Minibinder variants against a cyanovirin-N domain protein

The target was a cyanovirin-N domain-containing protein from the fungal group Dikarya.

Target sequence: MRLSFILATTVLGAANWALAGHNCKCQDTSTGTQWNALTEKVCIEQAGTIGSVTHACGLNIQYHGDQSHQCSSSLNCLDSGAFVDRCRALGTPGAYCWN

Starting minibinder, 82 residues: QKLNIKDVEFVVDGDDYIMAKVYLKDGTYIILEGEKGSPFKDLKYLLKLKKEGKYKELIKEIEEFVKKNSPEYVFRSKYKLQ

Modelled complex:
């Protein structure tokens, strides 16, 4: 019983960090305005910065102009706080990030 | 082709991104974005016109930018600014 519980807890912890992808775009959600070129720029910056530490993340972070013009990572690699801050620093209200 | 432009604000980051927020008199706005290449160069020229105080030329060139560029580089708000 206790060995099974410990193993189940370890598996659940590992599964939690592997869950659902991140998506971000430089967006004003109150008006629906979005900055597509800026989103791509910030996405590329994050792929480079994060990829310099974690190579798989750099490969996984991608801009999807063919979907809703969002930056996505199925491995949850995006730093949503940094994404928001970067969008703001470049003249937008910030970012919208979702799973 | 007529945009009743009230004001234009610019943001530039390095040599690979420029954005203009074009405020219209009806309270809506248009976002113009330029990354490397022609859209970037065109928006830099608009910024130069603003800095030189050539506002009639600036308005004309903004209207041409909107006319010739794809929706990827031109976003029109559907809501008025408060």
């Amino acid at each position: 019983m206790r060995l099974s519980f410990i193993l189940a807890t370890t598996v659940l912890g590992a599964a939690n960090w592997a869950l659902a992808g991140h998506n971000c775009k430089c967006q004003d959600t109150s008006t629906g305005t979005q900055w597509n070129a800026l989103t791509e720029k910030v996405c590329i910056e994050q792929a480079g910065t994060i990829g310099s530490v974690t190579h798989a993340c750099g490969l996984n972070i991608q801009y999807h102009g063919d979907q809703s013009h969002q930056c996505s990572s199925s491995l949850n690699c995006l730093d949503s706080g940094a994404f928001v801050d970067r969008c703001r620093a470049l003249g937008t209200p910030g970012a919208y990030c979702w799973n | 082709q007529k945009l009743n432009i009230k004001d234009v604000e610019f943001v530039v980051d390095g040599d690979d991104y420029i954005m203009a927020k074009v405020y219209l008199k009806d309270g809506t706005y248009i976002i113009l974005e330029g990354e490397k290449g022609s859209p970037f160069k065109d928006l830099k020229y608009l910024l130069k016109l603003k800095k030189e105080g050539k506002y009639k030329e600036l308005i004309k060139e903004i209207e041409e930018f909107v006319k010739k560029n794809s929706p990827e580089y031109v976003f029109r708000s559907k809501y008025k600014l408060q």

The site centred on target residues T31 to K41, which ran from a loop through a short strand into a helix, and also took in D28, Y63, R86 and L90. All structures and binding effects described here were computed predictions, not laboratory measurements. Each round mutated the working design, meaning the best so far, and was compared with it.

1. F75W enlarged a binder strand residue that lay against target G32, T33 and Q34. The prediction suggested much poorer binding. No reliable complex emerged, possibly because the indole was too bulky for this stretch of the target.

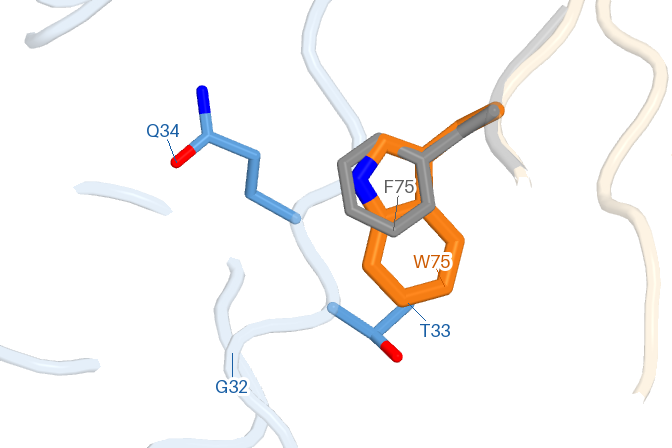
F75W overlaid on the earlier pose near target G32, T33 and Q34, with the old side chain gray, the new one orange and target residues blue. Here and below, any dashes link polar atoms that lie close in one sampled model; the text counts only contacts that most of the models share.

2. E33I replaced a binder strand glutamate that touched target W35 and A37 and hydrogen-bonded to the backbone of N36, A37 and L38. Relative to the working design, it was predicted to bind far worse. Its placement was uncertain. The carboxylate probably capped exposed amides at the start of the target helix, which isoleucine cannot do.

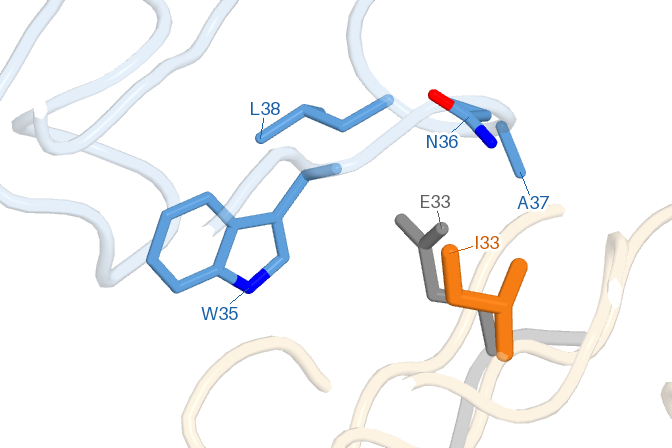
E33I overlaid on the earlier pose, with target W35 to L38.

3. E72M changed a binder loop glutamate that sat near the like-charged target E40. It made for a better predicted binder and became the working design. The methionine packed against target N36, A37, E40 and Y63, so the gain plausibly combined relief of repulsion with added surface contact.

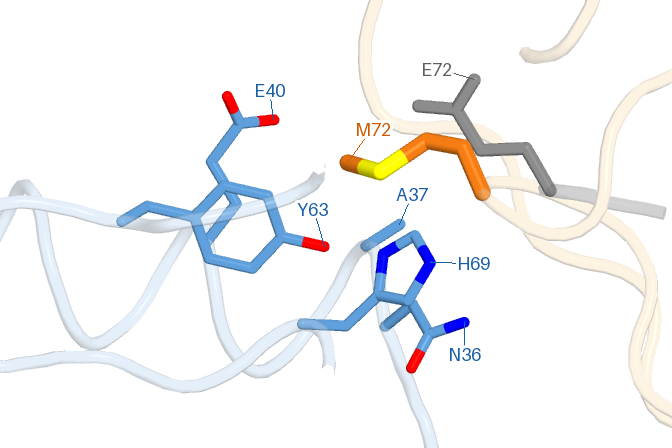
E72M among target N36, A37, E40, Y63 and H69.

4. I31Y put an aromatic ring at a binder strand position that rested on target W35. Incorporating it was expected to reduce affinity sharply. The model gave no dependable arrangement; the space beside the tryptophan may have been too tight for tyrosine.

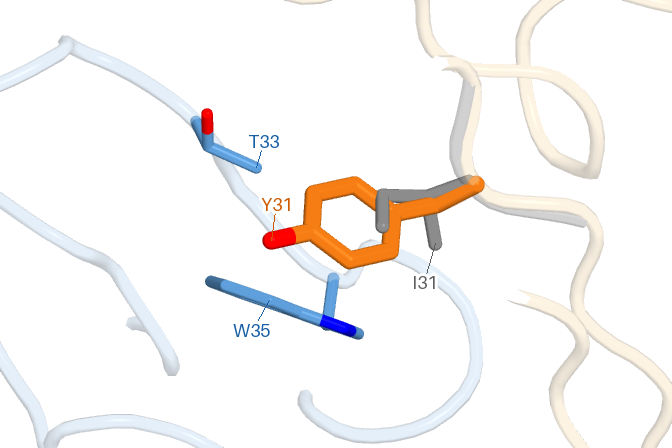
I31Y on the earlier pose, beside target T33 and W35.

5. E33Y exchanged the binder glutamate that bonded to the target backbone at N36 to L38. Computed binding was far weaker. No convincing complex formed, suggesting that a hydroxyl on a large ring could not stand in for a carboxylate accepting several hydrogen bonds.

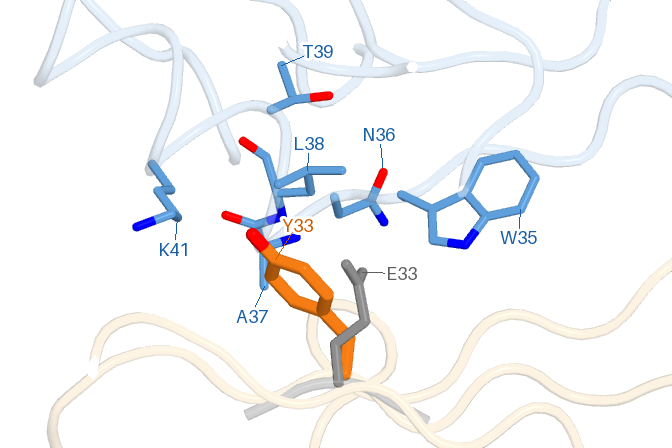
E33Y on the earlier pose, with target W35 to T39 and K41.

6. E35R/M72E altered two binder loop residues: E35 touched target A37 and lay near E40, while M72 covered target N36, A37, E40 and Y63. With both made, binding was predicted to be much poorer, and the binder could not be placed reliably. Restoring E72 presumably gave up the methionine packing, but the starting design had docked with that glutamate, so the arginine may also have hurt despite its complementary charge.

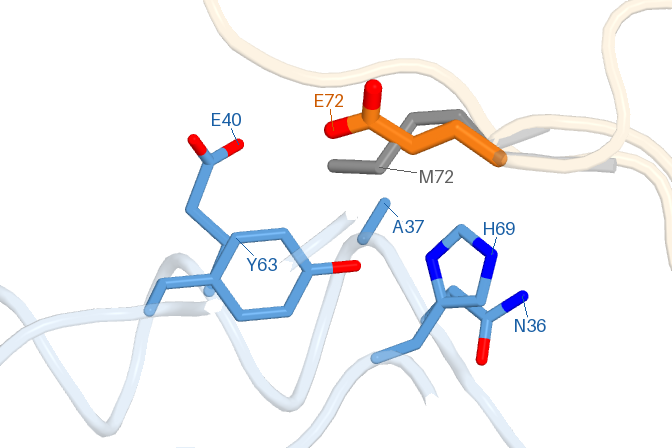
M72E on the earlier pose, among target N36, A37, E40 and Y63.

7. D13E lengthened a binder strand aspartate that formed salt bridges with target K41 and R86 and touched L90. Modelling pointed to much poorer binding, with no trustworthy contacts to inspect. Since the charge was unchanged, the paired bridges probably depended on the shorter reach of aspartate.

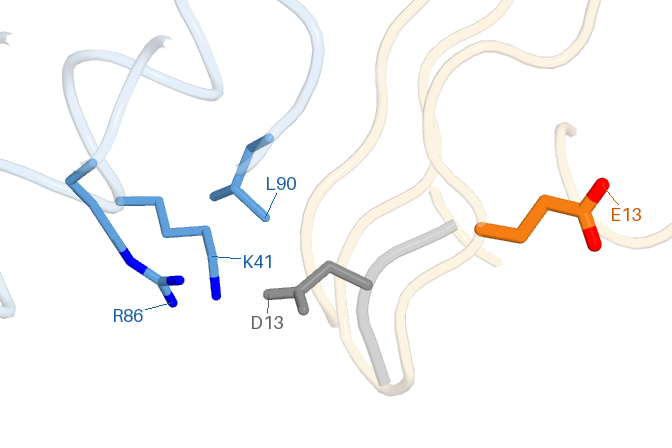
D13E overlaid on the earlier pose, with target K41, R86 and L90.

8. D13K/Y17V reversed the charge of that bridging aspartate and shrank binder Y17, a strand residue lying against target A37, L38 and K41. The pair was predicted to bind far worse than the working design. Its binding mode was unresolved. A lysine facing two basic residues and the loss of ring packing were both plausible causes.

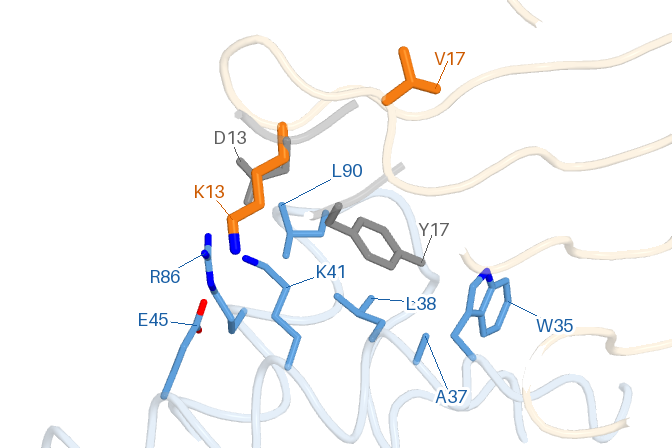
D13K/Y17V on the earlier pose, near target A37, L38, K41, R86 and L90.

9. I31Y/N69Y placed tyrosines at binder I31, which touched target W35, and at binder loop residue N69, which had no lasting target contact. The result was a much worse predicted binder with no settled position. I31Y alone had been enough for such a loss, and N69Y evidently did not rescue it.

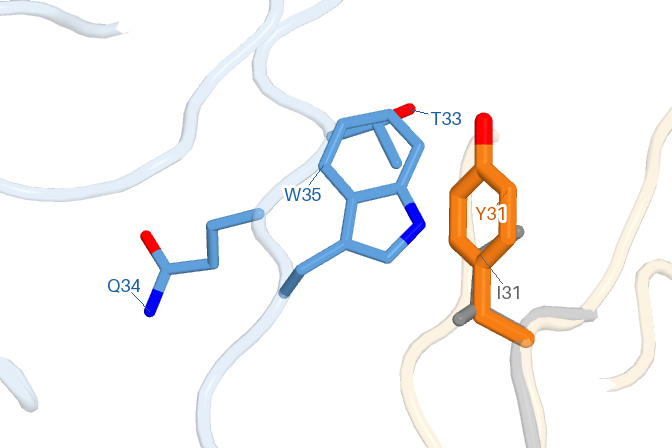
I31Y on the earlier pose, with target T33, Q34 and W35.

10. E33I again removed the binder carboxylate bonded to target N36, A37 and L38, this time with binder M72 present. Predicted affinity fell steeply. The complex was again uncertain, so the nearby methionine packing apparently could not make up for those hydrogen bonds.

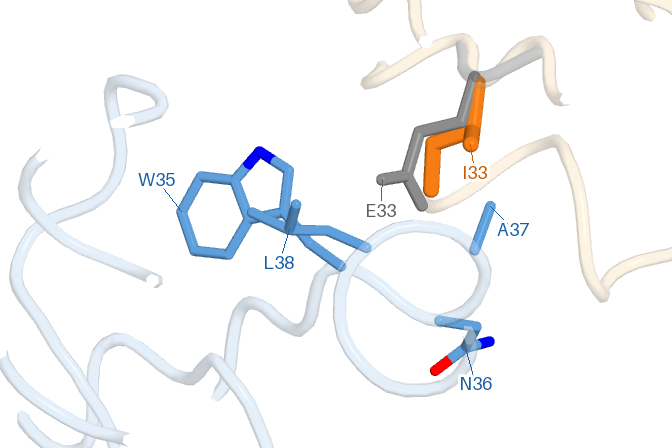
E33I laid onto the earlier pose beside target W35 to L38.

11. Y17I/M72E replaced the binder ring on target A37, L38 and K41 together with the methionine on target N36, A37, E40 and Y63. Binding was computed to be much weaker, and no credible docking remained. Both mutations probably reduced packing on the same helix, though this round could not separate them.

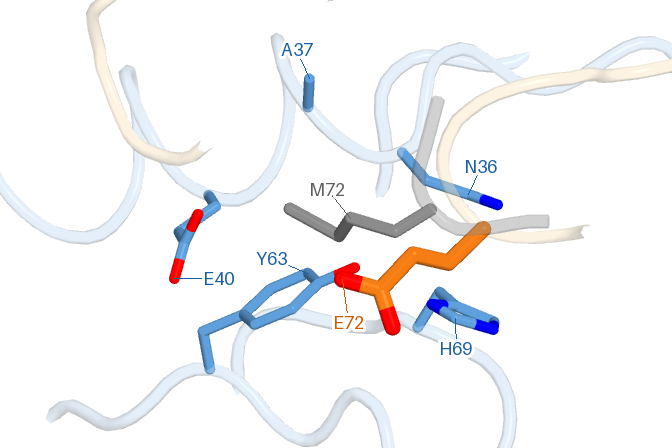
M72E on the earlier pose, near target N36, A37, E40 and Y63.

12. Y17I alone changed the binder tyrosine lying along target A37, L38 and K41. Even with binder M72 kept, the model indicated that binding was likely to be far poorer. It found no firm placement, which suggested that a short, branched side chain could not cover the helix as the ring had.

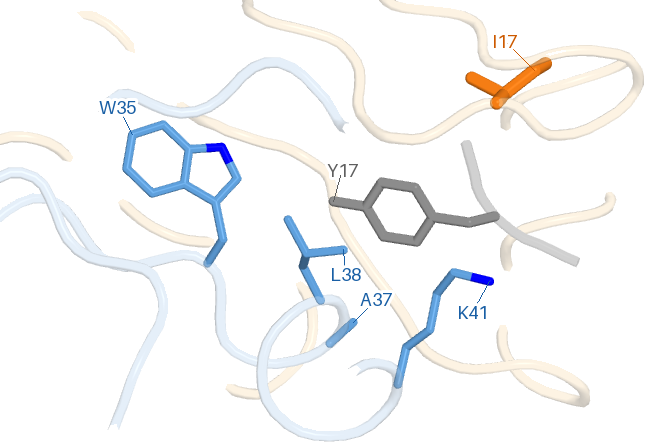
Y17I on the earlier pose, with target W35, A37, L38 and K41.

13. E35D/Y79F made two conservative changes in binder loops, where E35 touched target A37 near E40 and Y79 touched target T31. The prediction suggested better binding, and both joined the working design. Binder D35 lost the A37 contact but stayed near target E40, F79 still met target T31, and binder V11 regained its starting contact with target L90. These small differences did not clearly explain the gain, and neither mutation was tested alone.

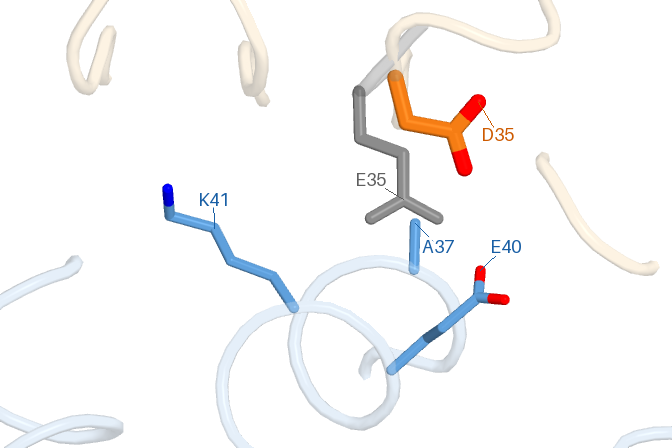
E35D with target A37, E40 and K41.

14. I31F/E33I changed two binder strand neighbours that both touched target W35, with E33 also bonding to the target helix backbone. Relative to the working design, predicted binding was far worse, and no reliable interface appeared. E33I had already done comparable damage alone, leaving the effect of the phenylalanine unknown.

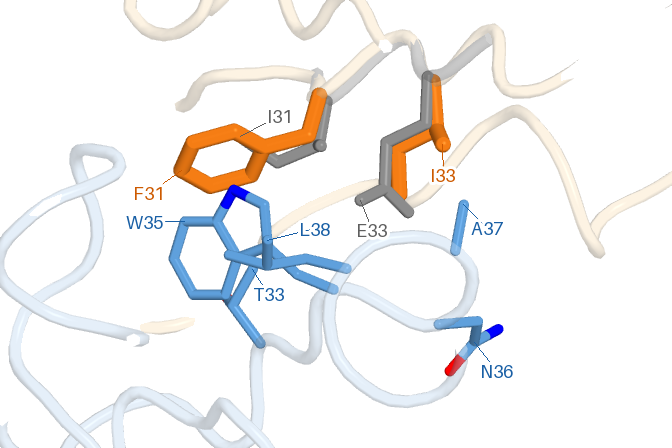
I31F/E33I on the earlier pose, with target T33 and W35 to L38.

15. Y29T shortened a binder strand tyrosine that both packed against and hydrogen-bonded to target T33. It made for a much worse binder in the model. The threonine held no consistent target contact, the binder shifted, and its V11 left target L90. Binder D13 also moved away from the like-charged target E45, without evident benefit. Threonine kept a hydroxyl but probably lacked the reach to use it.

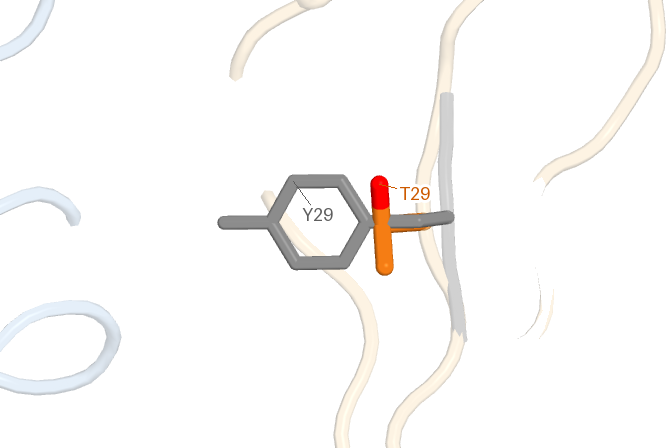
Y29T with the old binder laid onto the new pose and no target residue close enough to draw.

16. F75Q put a polar amide in place of the binder ring that now lay on target T33 and Q34. Incorporating it was predicted to boost affinity greatly, and it was carried forward. Q75 touched only target Q34, but binder I31 regained contact with target T33, and binder K78 formed a backbone-to-backbone hydrogen bond with target T31. A slimmer, flexible side chain may have let this edge settle closer, consistent with the loss predicted for tryptophan.

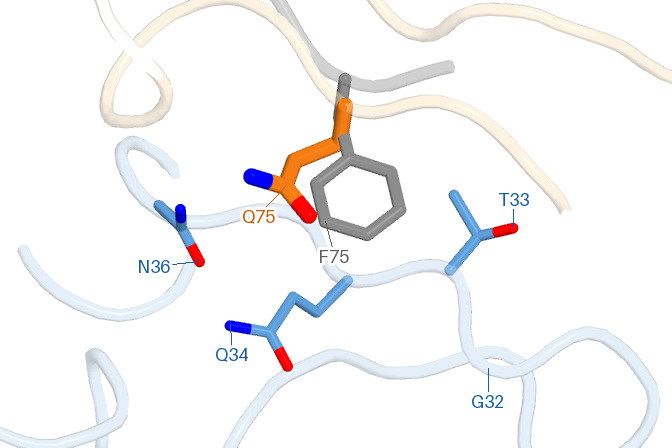
F75Q beside target G32, T33, Q34 and N36.

17. E33H/Y73A replaced the binder glutamate bonded to target N36 to L38 and a binder loop tyrosine resting on target A37. Computed binding was far weaker, with no well-defined complex. Losing the carboxylate was a likely cause, given the other substitutions there, although neither mutation was isolated.

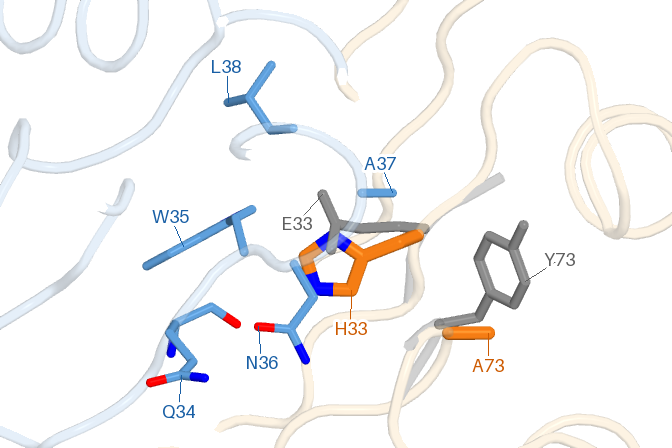
E33H/Y73A on the earlier pose, with target Q34 to L38.

The best design overall came from round 16 and carried E35D/E72M/F75Q/Y79F. It was predicted to bind far better than the start, through a confidently modelled interface.

Final sequence: QKLNIKDVEFVVDGDDYIMAKVYLKDGTYIILEGDKGSPFKDLKYLLKLKKEGKYKELIKEIEEFVKKNSPMYVQRSKFKLQ

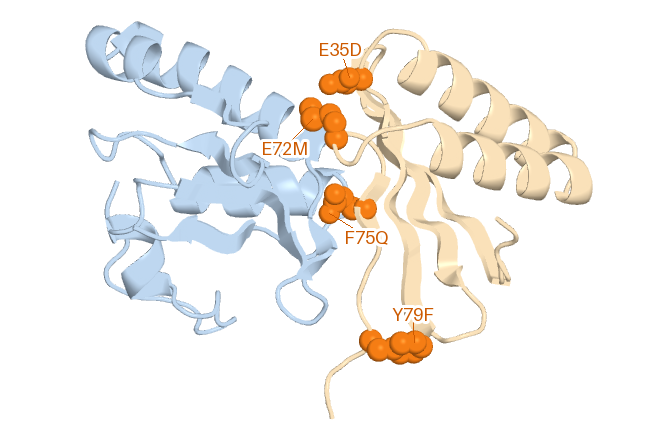
The final complex, with the target pale blue, the binder pale orange and side chains that differ from the start as orange spheres.

The predictions favored a binder with glutamate at 33 to meet the target backbone at N36 to L38, and aspartate at 13 to bridge target K41 and R86. They favored tyrosine at 17 along the target helix, tyrosine at 29 reaching target D28, T31 and T33, and a compact isoleucine at 31 against target W35. Near target E40, uncharged methionine was preferred to glutamate at binder position 72, and beside target Q34, glutamine was preferred to either aromatic residue at 75. Binder D35 and F79 were supported only as a pair. The predictions argued against replacing binder E33, lengthening D13, trading Y17 or Y29 for short branched residues, and adding bulk at 31 or 75.